The starting design was an 81-residue minibinder that laid two helices against a largely helical face of ribosomal RNA large subunit methyltransferase E from Deferribacterales. All structures and outcomes here came from computation, so every change in binding is a prediction rather than a measurement.

The target sequence, possibly one domain of the protein: MYKRKDGYYKKAKHEGFRSRAAYKLSEINNKYRIIKKGDKVLDAGCAPGGWSQAAISIVGDKGLVVGIDILDISPIEAKNFYFIKGNLLDKETLKKSAEICKEYDTVISDAAPNTTGNKLTDHVNSLELVSTVFNFAKEVLKPEGNFLFKLFDGEDREDFIKQLRTSFKKVKIIRPDATRKNSFEIYVVCQGFKK

The starting binder: MAYEFLLKRAFKRLGKRESRKTKKKSKKPSDREILGIESVQRIYKRLSKTPEGREEFYRIAKRATKDNPKAAAYLEKLLGR

A model of the two together, with the target as the first chain:
């Protein structure tokens, strides 16, 4: 019963996930241009860090990326990247974010709960996480700011999209061409925050 | 925090109306109903940490259950009525 205990194996797998996540963000941004050079970006639920790395590359040296997660991340080497270990539900996390940057051009989130294999459960858990991120985004977004998030699709998606449209001028659902055919993950791009 | 959407969906999972008879003899709550109950309880516990949060929860929950007698009955039990 000896488990495969190999820190090298876990590190390689972890870095593989960061690379795929970075590709997804870059592909979405090439099409929708929700992040521009010089922008200030908040990555909500950023662990393991792939979207933060991609955002850093997009915003360039004059931009800023702030990552927030309850989990630690491997170091990201960039002068314009800041990490907050915190819960998005805590007022202290919002205060720390505001000390770094008062308002953001874009909030992104590739966060998702661990899947259970039960589609309804996974959808409900994903939506609760996304709702937390959305509430945080409303506190930190500039007028006309953008919001991008991952969701495990399910029965409450359409009603949630309707809610998003009360806060954003445009809301689009993206089904990635994804390397996984049976994935229920979708991405939602929101543009034009109505502060 | 805006918990209204989540509470609305959670209460909806408890069912839409009281049934005159159960579907099965010793039928326990469905997985859907359990998820709804758990969501309501999580949100209630978070908001109840402050008087302002308790008032916010009450306002939202009354609105979310007004057309759902089963959920309204659950709300009354949760609040100790």
């Amino acid at each position: 019963m000896y488990k495969r205990k190999d820190g090298y194996y876990k590190k390689a797998k972890h870095e593989g996930f960061r690379s795929r996540a970075a590709y997804k963000l870059s592909e979405i941004n090439n099409k929708y241009r929700i992040i521009k050079k010089g922008d200030k970006v908040l990555d909500a639920g950023c662990a393991p860090g792939g979207w933060s790395q991609a955002a850093i590359s997009i915003v360039g040296d004059k931009g800023l990326v702030v990552g927030i997660d309850i989990l630690d991340i491997s170091p990201i080497e960039a002068k314009n990247f800041y990490f907050i270990k915190g819960n998005l539900l805590d007022k202290e996390t919002l205060k720390k974010s505001a000390e770094i940057c008062k308002e953001y051009d874009t909030v992104i989130s590739d966060a998702a709960p661990n899947t259970t294999g039960n589609k309804l459960t996974d959808h409900v858990n994903s939506l609760e996480l996304v709702s937390t991120v959305f509430n945080f985004a409303k506190e930190v977004l500039k007028p006309e700011g953008n919001f991008l998030f991952k969701l495990f699709d399910g029965e409450d998606r359409e009603d949630f999209i309707k809610q998003l449209r009360t806060s954003f001028k445009k809301v689009k659902i993206i089904r990635p061409d994804a390397t996984r055919k049976n994935s229920f993950e979708i991405y939602v791009v929101c543009q034009g925050f109505k502060k | 925090m805006a918990y209204e959407f989540l509470l609305k969906r959670a209460f909806k999972r408890l069912g839409k109306r009281e049934s005159r008879k159960t579907k099965k003899k010793s039928k326990k709550p469905s997985d859907r109903e359990i998820l709804g109950i758990e969501s309501v309880q999580r949100i209630y516990k978070r908001l109840s940490k402050t008087p302002e949060g308790r008032e916010e929860f009450y306002r939202i929950a009354k609105r979310a259950t007004k057309d759902n007698p089963k959920a309204a009955a659950y709300l009354e039990k949760l609040l100790g009525r």

Residues numbered above 81 belong to the target. On the binder's first helix, F5 rested against L127, D159, F160 and Q163, and L6 against L127, E128 and S131. R9 formed salt bridges with D156 and D159, and R13 with E155 and D156. On the second helix, R32 touched L120 and paired with E155, while L35 covered L120, T121 and V124. S39 and R42 both engaged E128, and R46 leaned on L89. This design was the initial baseline, and each round mutated the baseline of the moment.

Round one tried R13H, and the modelled interface was essentially unchanged. Histidine gave up both of arginine's salt bridges and only grazed E155. R9 also lost its bridge to D159, but R9 and R32 gained packing on V124 and E155 respectively, which may have compensated. The baseline kept R13.

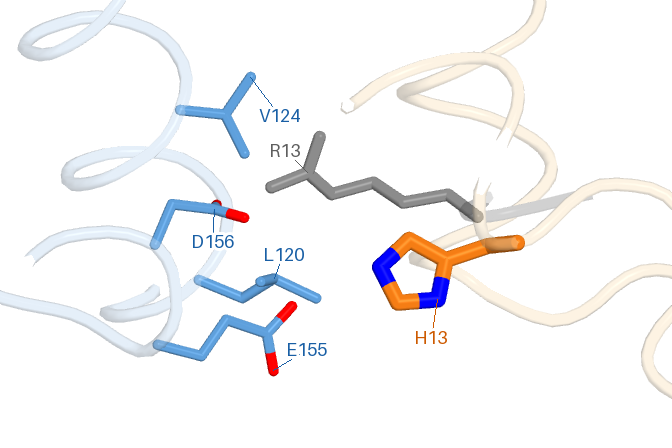
R13H near target E155 and D156, with the old side chain in gray, the new one in orange and target residues in blue. Here and below, any dashes link polar atoms that lie close in one sampled model; the text follows the consensus of the predictions, so the two can differ.

With M1L/R13A/R46N in round two, the modelled interface deteriorated sharply. The binder could no longer be placed with confidence, so there were no new contacts to read. M1 had made no steady contact, while R13 and R46 had held separate parts of the site. Shortening both may have been too much.

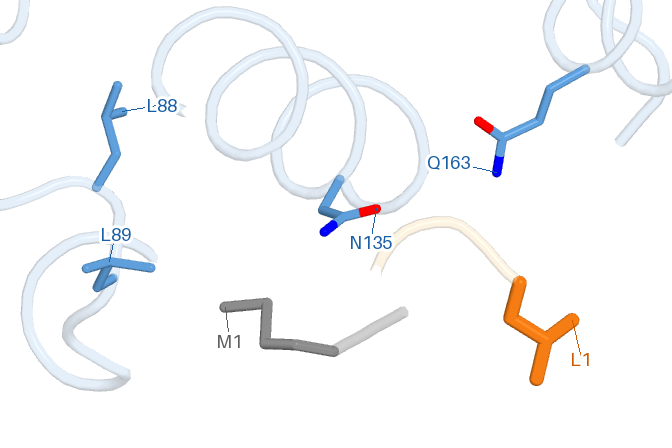
M1L laid onto the earlier pose, with target L89, N135 and Q163.

Round three, F5K/L6I/R32N, also made the modelled interface deteriorate severely. No reliable binding position emerged. Lysine put a charge where phenylalanine had met the nonpolar L127 and F160, and asparagine removed the charge that had paired with E155. Either could have hurt, as could the reshaping of L6.

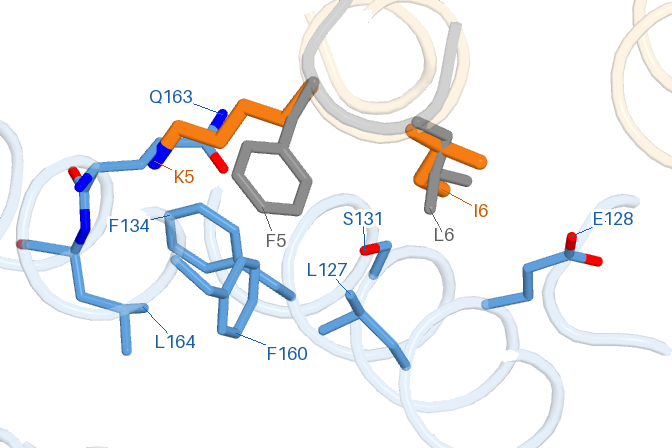
F5K and L6I laid onto the earlier pose, with target L127, S131 and F160.

In round four, R9K improved the modelled interface. Lysine preserved the salt bridges to D156 and D159 and now packed against both, where arginine had packed only against D156. Its smaller charged tip perhaps fitted this acidic pair more closely. The variant became the baseline.

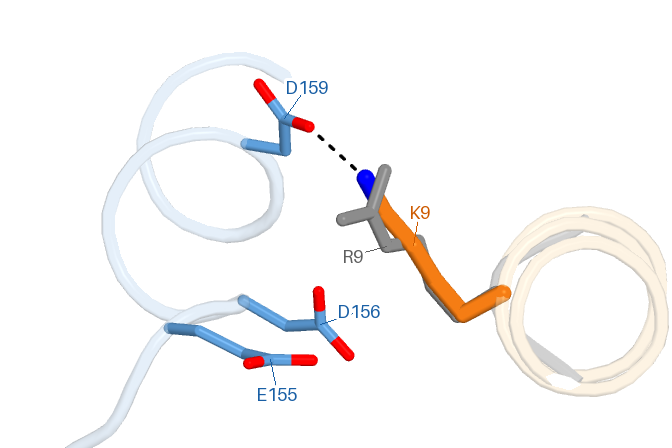
R9K beside target D156 and D159.

S39R, in round five, left the modelled interface about where it was. Serine's hydrogen bond to E128 became a salt bridge, and arginine also reached V124 and N125. Meanwhile R46 lost its packing on L89, possibly offsetting those gains. S39 stayed.

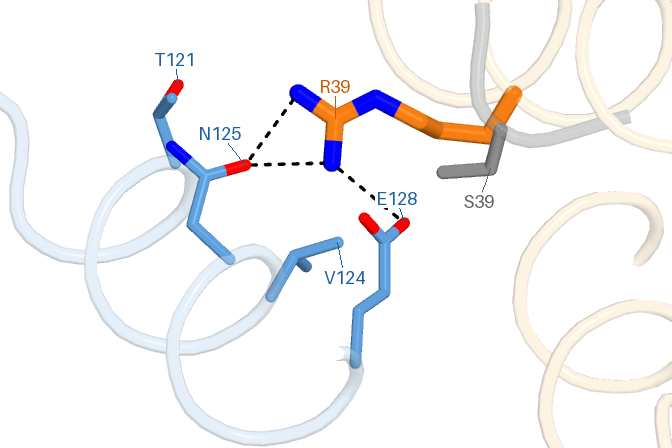
S39R with target V124, N125 and E128.

Round six combined M1Q/F5L/R46F, with little effect on the modelled interface. Leucine held D159 and F160 but let go of L127 and Q163, while Q1 picked up a backbone hydrogen bond to Q163. F46 still packed on L89, without the hydrogen bond that arginine made to its backbone in this baseline. Nonpolar replacements seemed tolerable in this combination, but none was kept.

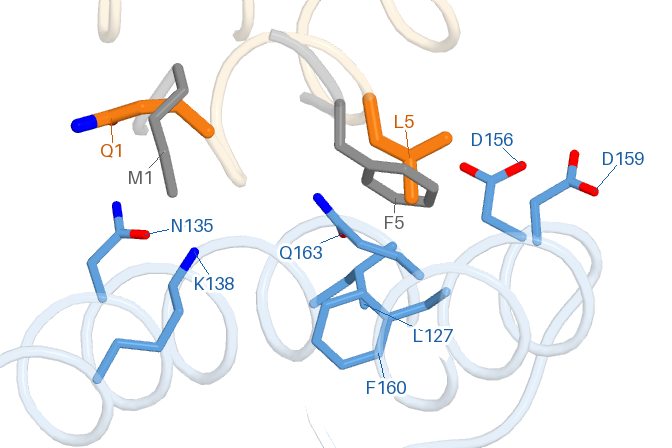
F5L and M1Q with target L127, D159, F160 and Q163.

Under M1F/L6V/R13M in round seven, the modelled interface deteriorated greatly. F1 and A2 gained packing on N135, but valine lost contact with E128, and methionine traded R13's salt bridges for packing on V124. Losing those bridges had cost little in round one, so they could not simply take the blame. The baseline stood.

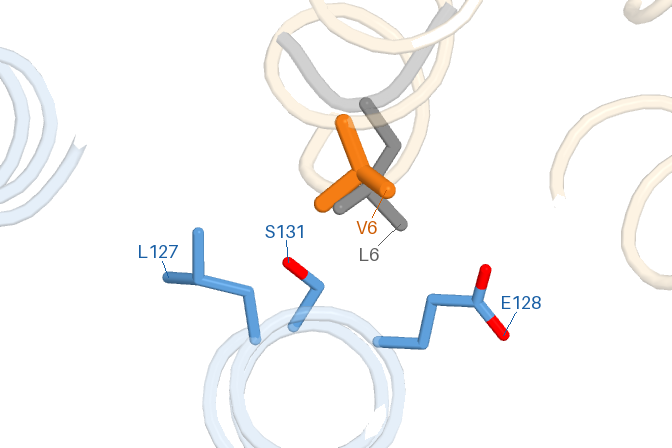
L6V with target L127, E128 and S131.

Round eight brought A2R/Y3Q/R46H, and the modelled interface deteriorated. R2 kept alanine's backbone hydrogen bond to N135 and added packing there, while Q3, like the tyrosine before it, barely reached the target. H46 lost the hydrogen bond to L89's backbone, but so had F46 in round six. The contacts offered no clear explanation, and the mutations were dropped.

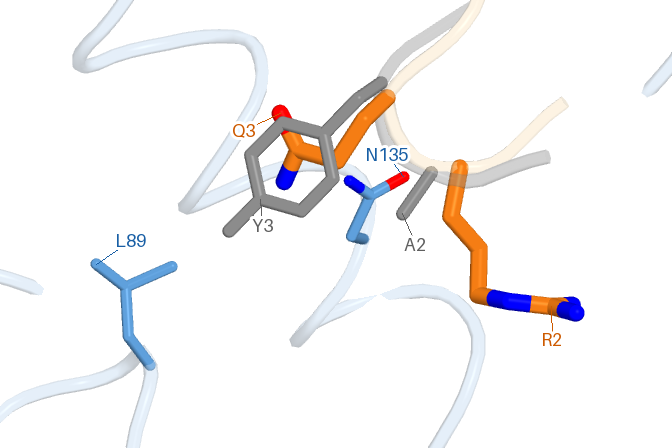
A2R and Y3Q near target L89 and N135.

A2L/D31E/L35I improved the modelled interface in round nine. In the binder's opening loop, L2 exchanged a backbone hydrogen bond for packing on S131 and N135. Glutamate, one carbon longer than aspartate, reached N118 with a new hydrogen bond. I35 covered V124 as well as L120 and T121, regaining a contact that leucine had lost in the baseline. Any of these could have helped, and all were carried forward.

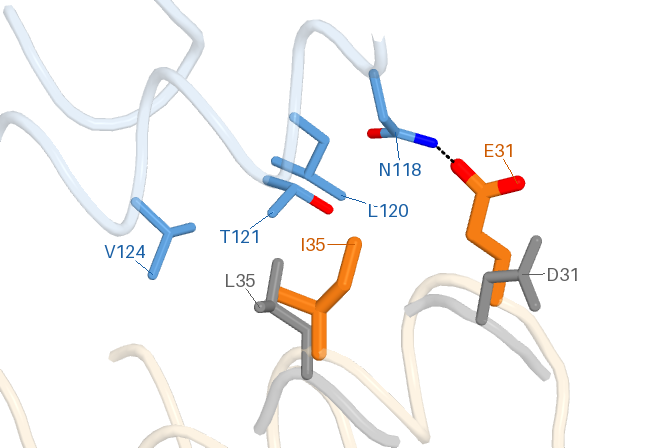
L35I and D31E with target N118, L120, T121 and V124.

Round ten, K45A, made no real difference to the modelled interface. Although this position lay on the second helix, neither side chain touched the target steadily. The baseline retained lysine.

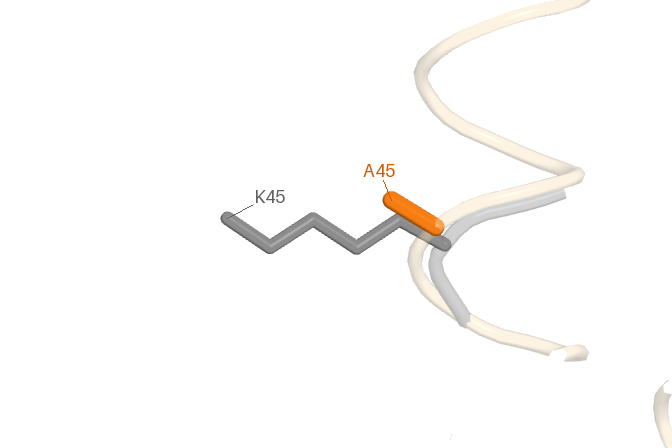
K45A, with no target residue close enough to be drawn.

After I35Y in round eleven, the modelled interface deteriorated drastically. Tyrosine packed on T121 and hydrogen-bonded to it, but abandoned L120 and V124. Since this was the only mutation, the lesson was fairly direct: the patch appeared to suit a compact aliphatic side chain, and a new hydrogen bond did not make up for the lost packing. I35 remained.

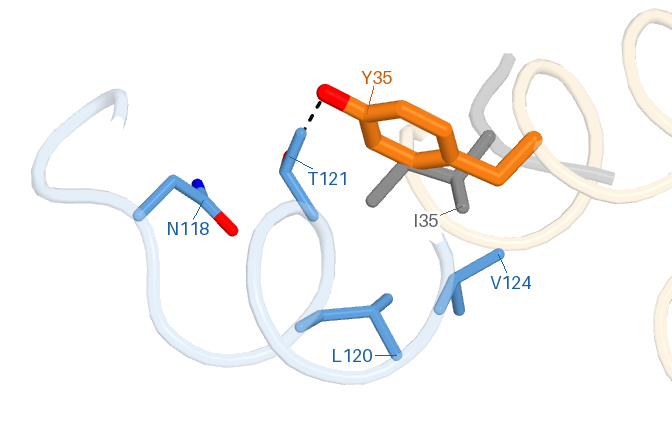
I35Y with target L120, T121 and V124.

Round twelve tested E31Q/S39K/R42M, and the modelled interface deteriorated. Q31 only brushed N118, and M42 merely packed on E128, without arginine's salt bridge or its hydrogen bond to N125. K39 supplied both of those interactions and touched V124. As in round five, a long positive side chain at 39 added contacts without an overall gain, and the set was discarded.

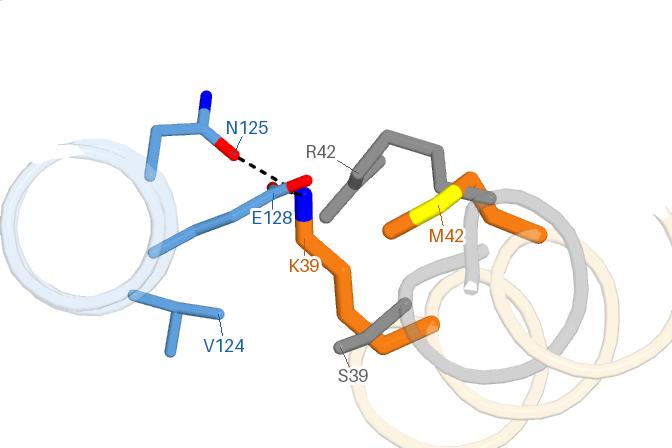
S39K and R42M with target V124, N125 and E128.

L2S/F5N/R13N, in round thirteen, caused the modelled interface to deteriorate steeply. The binder's placement became too uncertain to assign contacts. Small polar groups had replaced L2, which had packed on S131 and N135, F5, which had covered L127 and F160, and the salt-bridging R13. Plausibly too much of this end's grip went at once, and the baseline held.

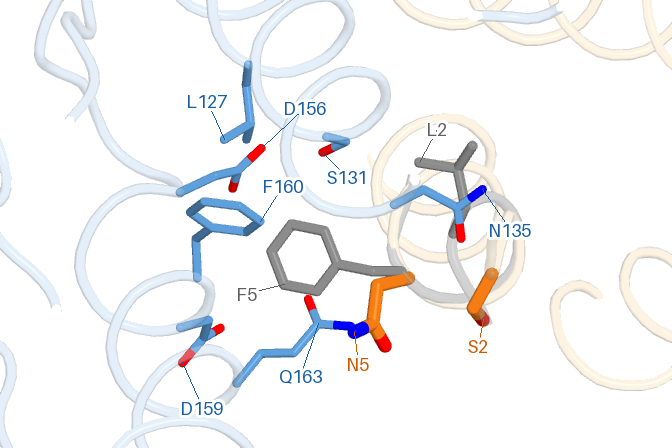
F5N and L2S laid onto the earlier pose, with target L127, N135 and F160.

With L6V/E76K/R81Q in round fourteen, the modelled interface improved. Valine kept L127 and E128 but released S131, as did L2. Y3 now packed on S131 and hydrogen-bonded to T132, and F5 gained D156. The smaller valine may have let its neighbours settle, although L6V had also been part of round seven's large loss. Positions 76 and 81 made no steady contact, yet their changed charges could have mattered. All three mutations entered the baseline.

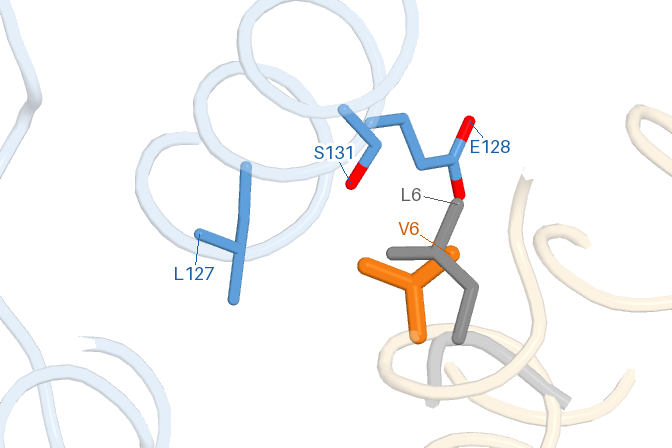
L6V beside target L127, E128 and S131.

Round fifteen was L2N/V6M/R32Y, and the modelled interface deteriorated heavily. N2 swapped packing on N135 for a backbone hydrogen bond, and Y32 met E155 with a hydrogen bond instead of a salt bridge. M6 reclaimed S131, while the recent gains of Y3 and F5 vanished. Crowding at position 6 and the lost charge were both possible causes. Nothing was kept.

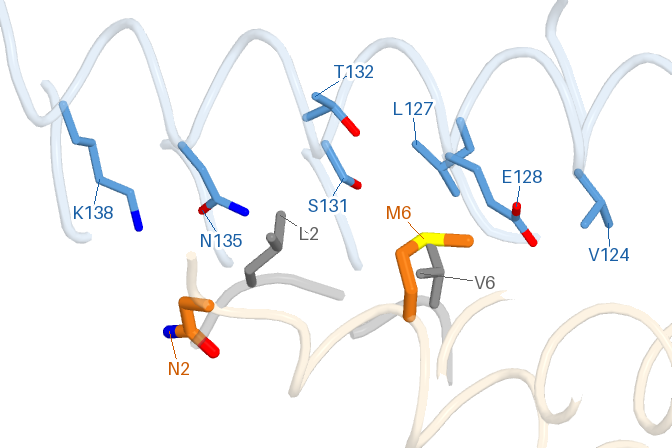
V6M and L2N with target L127, E128, S131 and N135.

In round sixteen, V6I/R32V/R46L made the modelled interface deteriorate. Isoleucine added contact with S131, and V32 and L46 still packed on L120 and L89. Gone, however, were R32's salt bridge to E155 and the one R46 now made to E128. Packing alone seemed a poor substitute beside these acidic residues, and the baseline was unchanged.

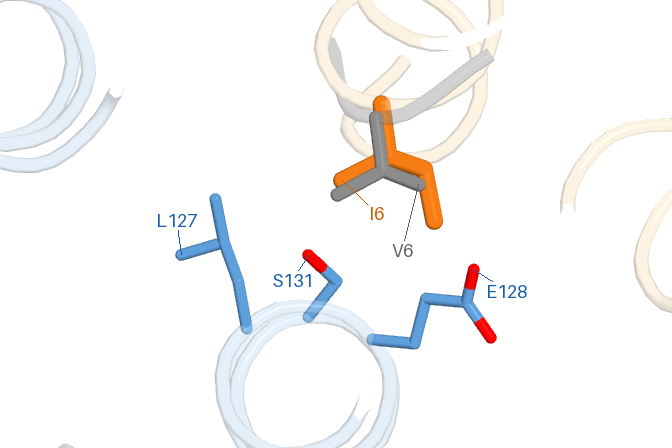
V6I with target L127, E128 and S131.

Y3W/F5W/E31T followed in round seventeen, and the modelled interface deteriorated by a wide margin. W5 added packing on L127 and a hydrogen bond to D159, but W3 lost L89 and the hydrogen bond to T132, and T31 hardly reached N118. L2 shifted from N135 to S131, F134 and F160, V6 lost L127, and R46 lost its salt bridge. The bulky tryptophans may have displaced their neighbours, and the variant was set aside.

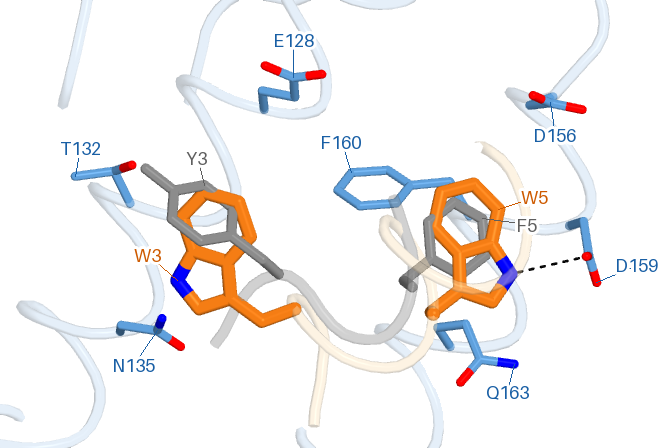
F5W and Y3W with target T132, N135, D159 and F160.

The best design was therefore the one from round fourteen, carrying A2L/L6V/R9K/D31E/L35I/E76K/R81Q. Its modelled interface was confidently placed and had improved greatly over the start.

Its sequence: MLYEFVLKKAFKRLGKRESRKTKKKSKKPSEREIIGIESVQRIYKRLSKTPEGREEFYRIAKRATKDNPKAAAYLKKLLGQ

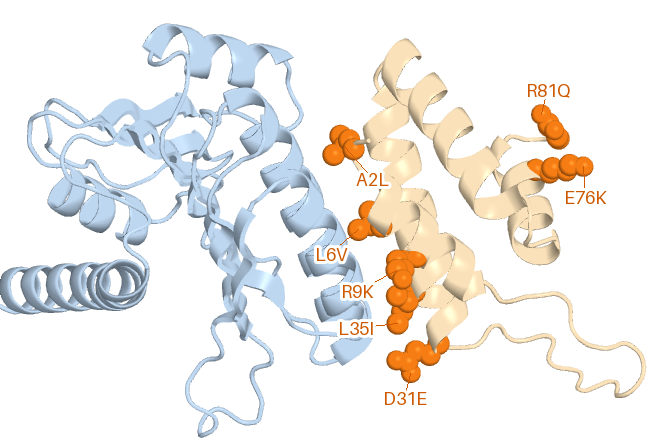
The whole final complex, with the target in pale blue, the binder in pale orange and side chains that differ from the start as orange spheres.

So what did this target want? The predictions favored well-fitted nonpolar side chains: phenylalanine at binder position 5 against F160, valine at 6 against L127, and isoleucine at 35 over L120 and V124. They also favored positive charge facing the acidic residues, with lysine at 9 for D156 and D159, and arginines at 32 for E155 and at 42 and 46 for E128. R13 paired with E155 and D156, though histidine was tolerated. Around the edges, the favored design used L2 on N135 and hydrogen bonds from Y3 to T132, E31 to N118 and S39 to E128.

The firmest predictions, from single mutations, were to prefer lysine to arginine at 9 and to avoid tyrosine at 35. More tentatively, because the mutations came in groups, they argued against polar residues at 5, paired tryptophans at 3 and 5, removing the charge at 32, and replacing glutamate at 31. Extra contacts alone were no guarantee of better predicted binding.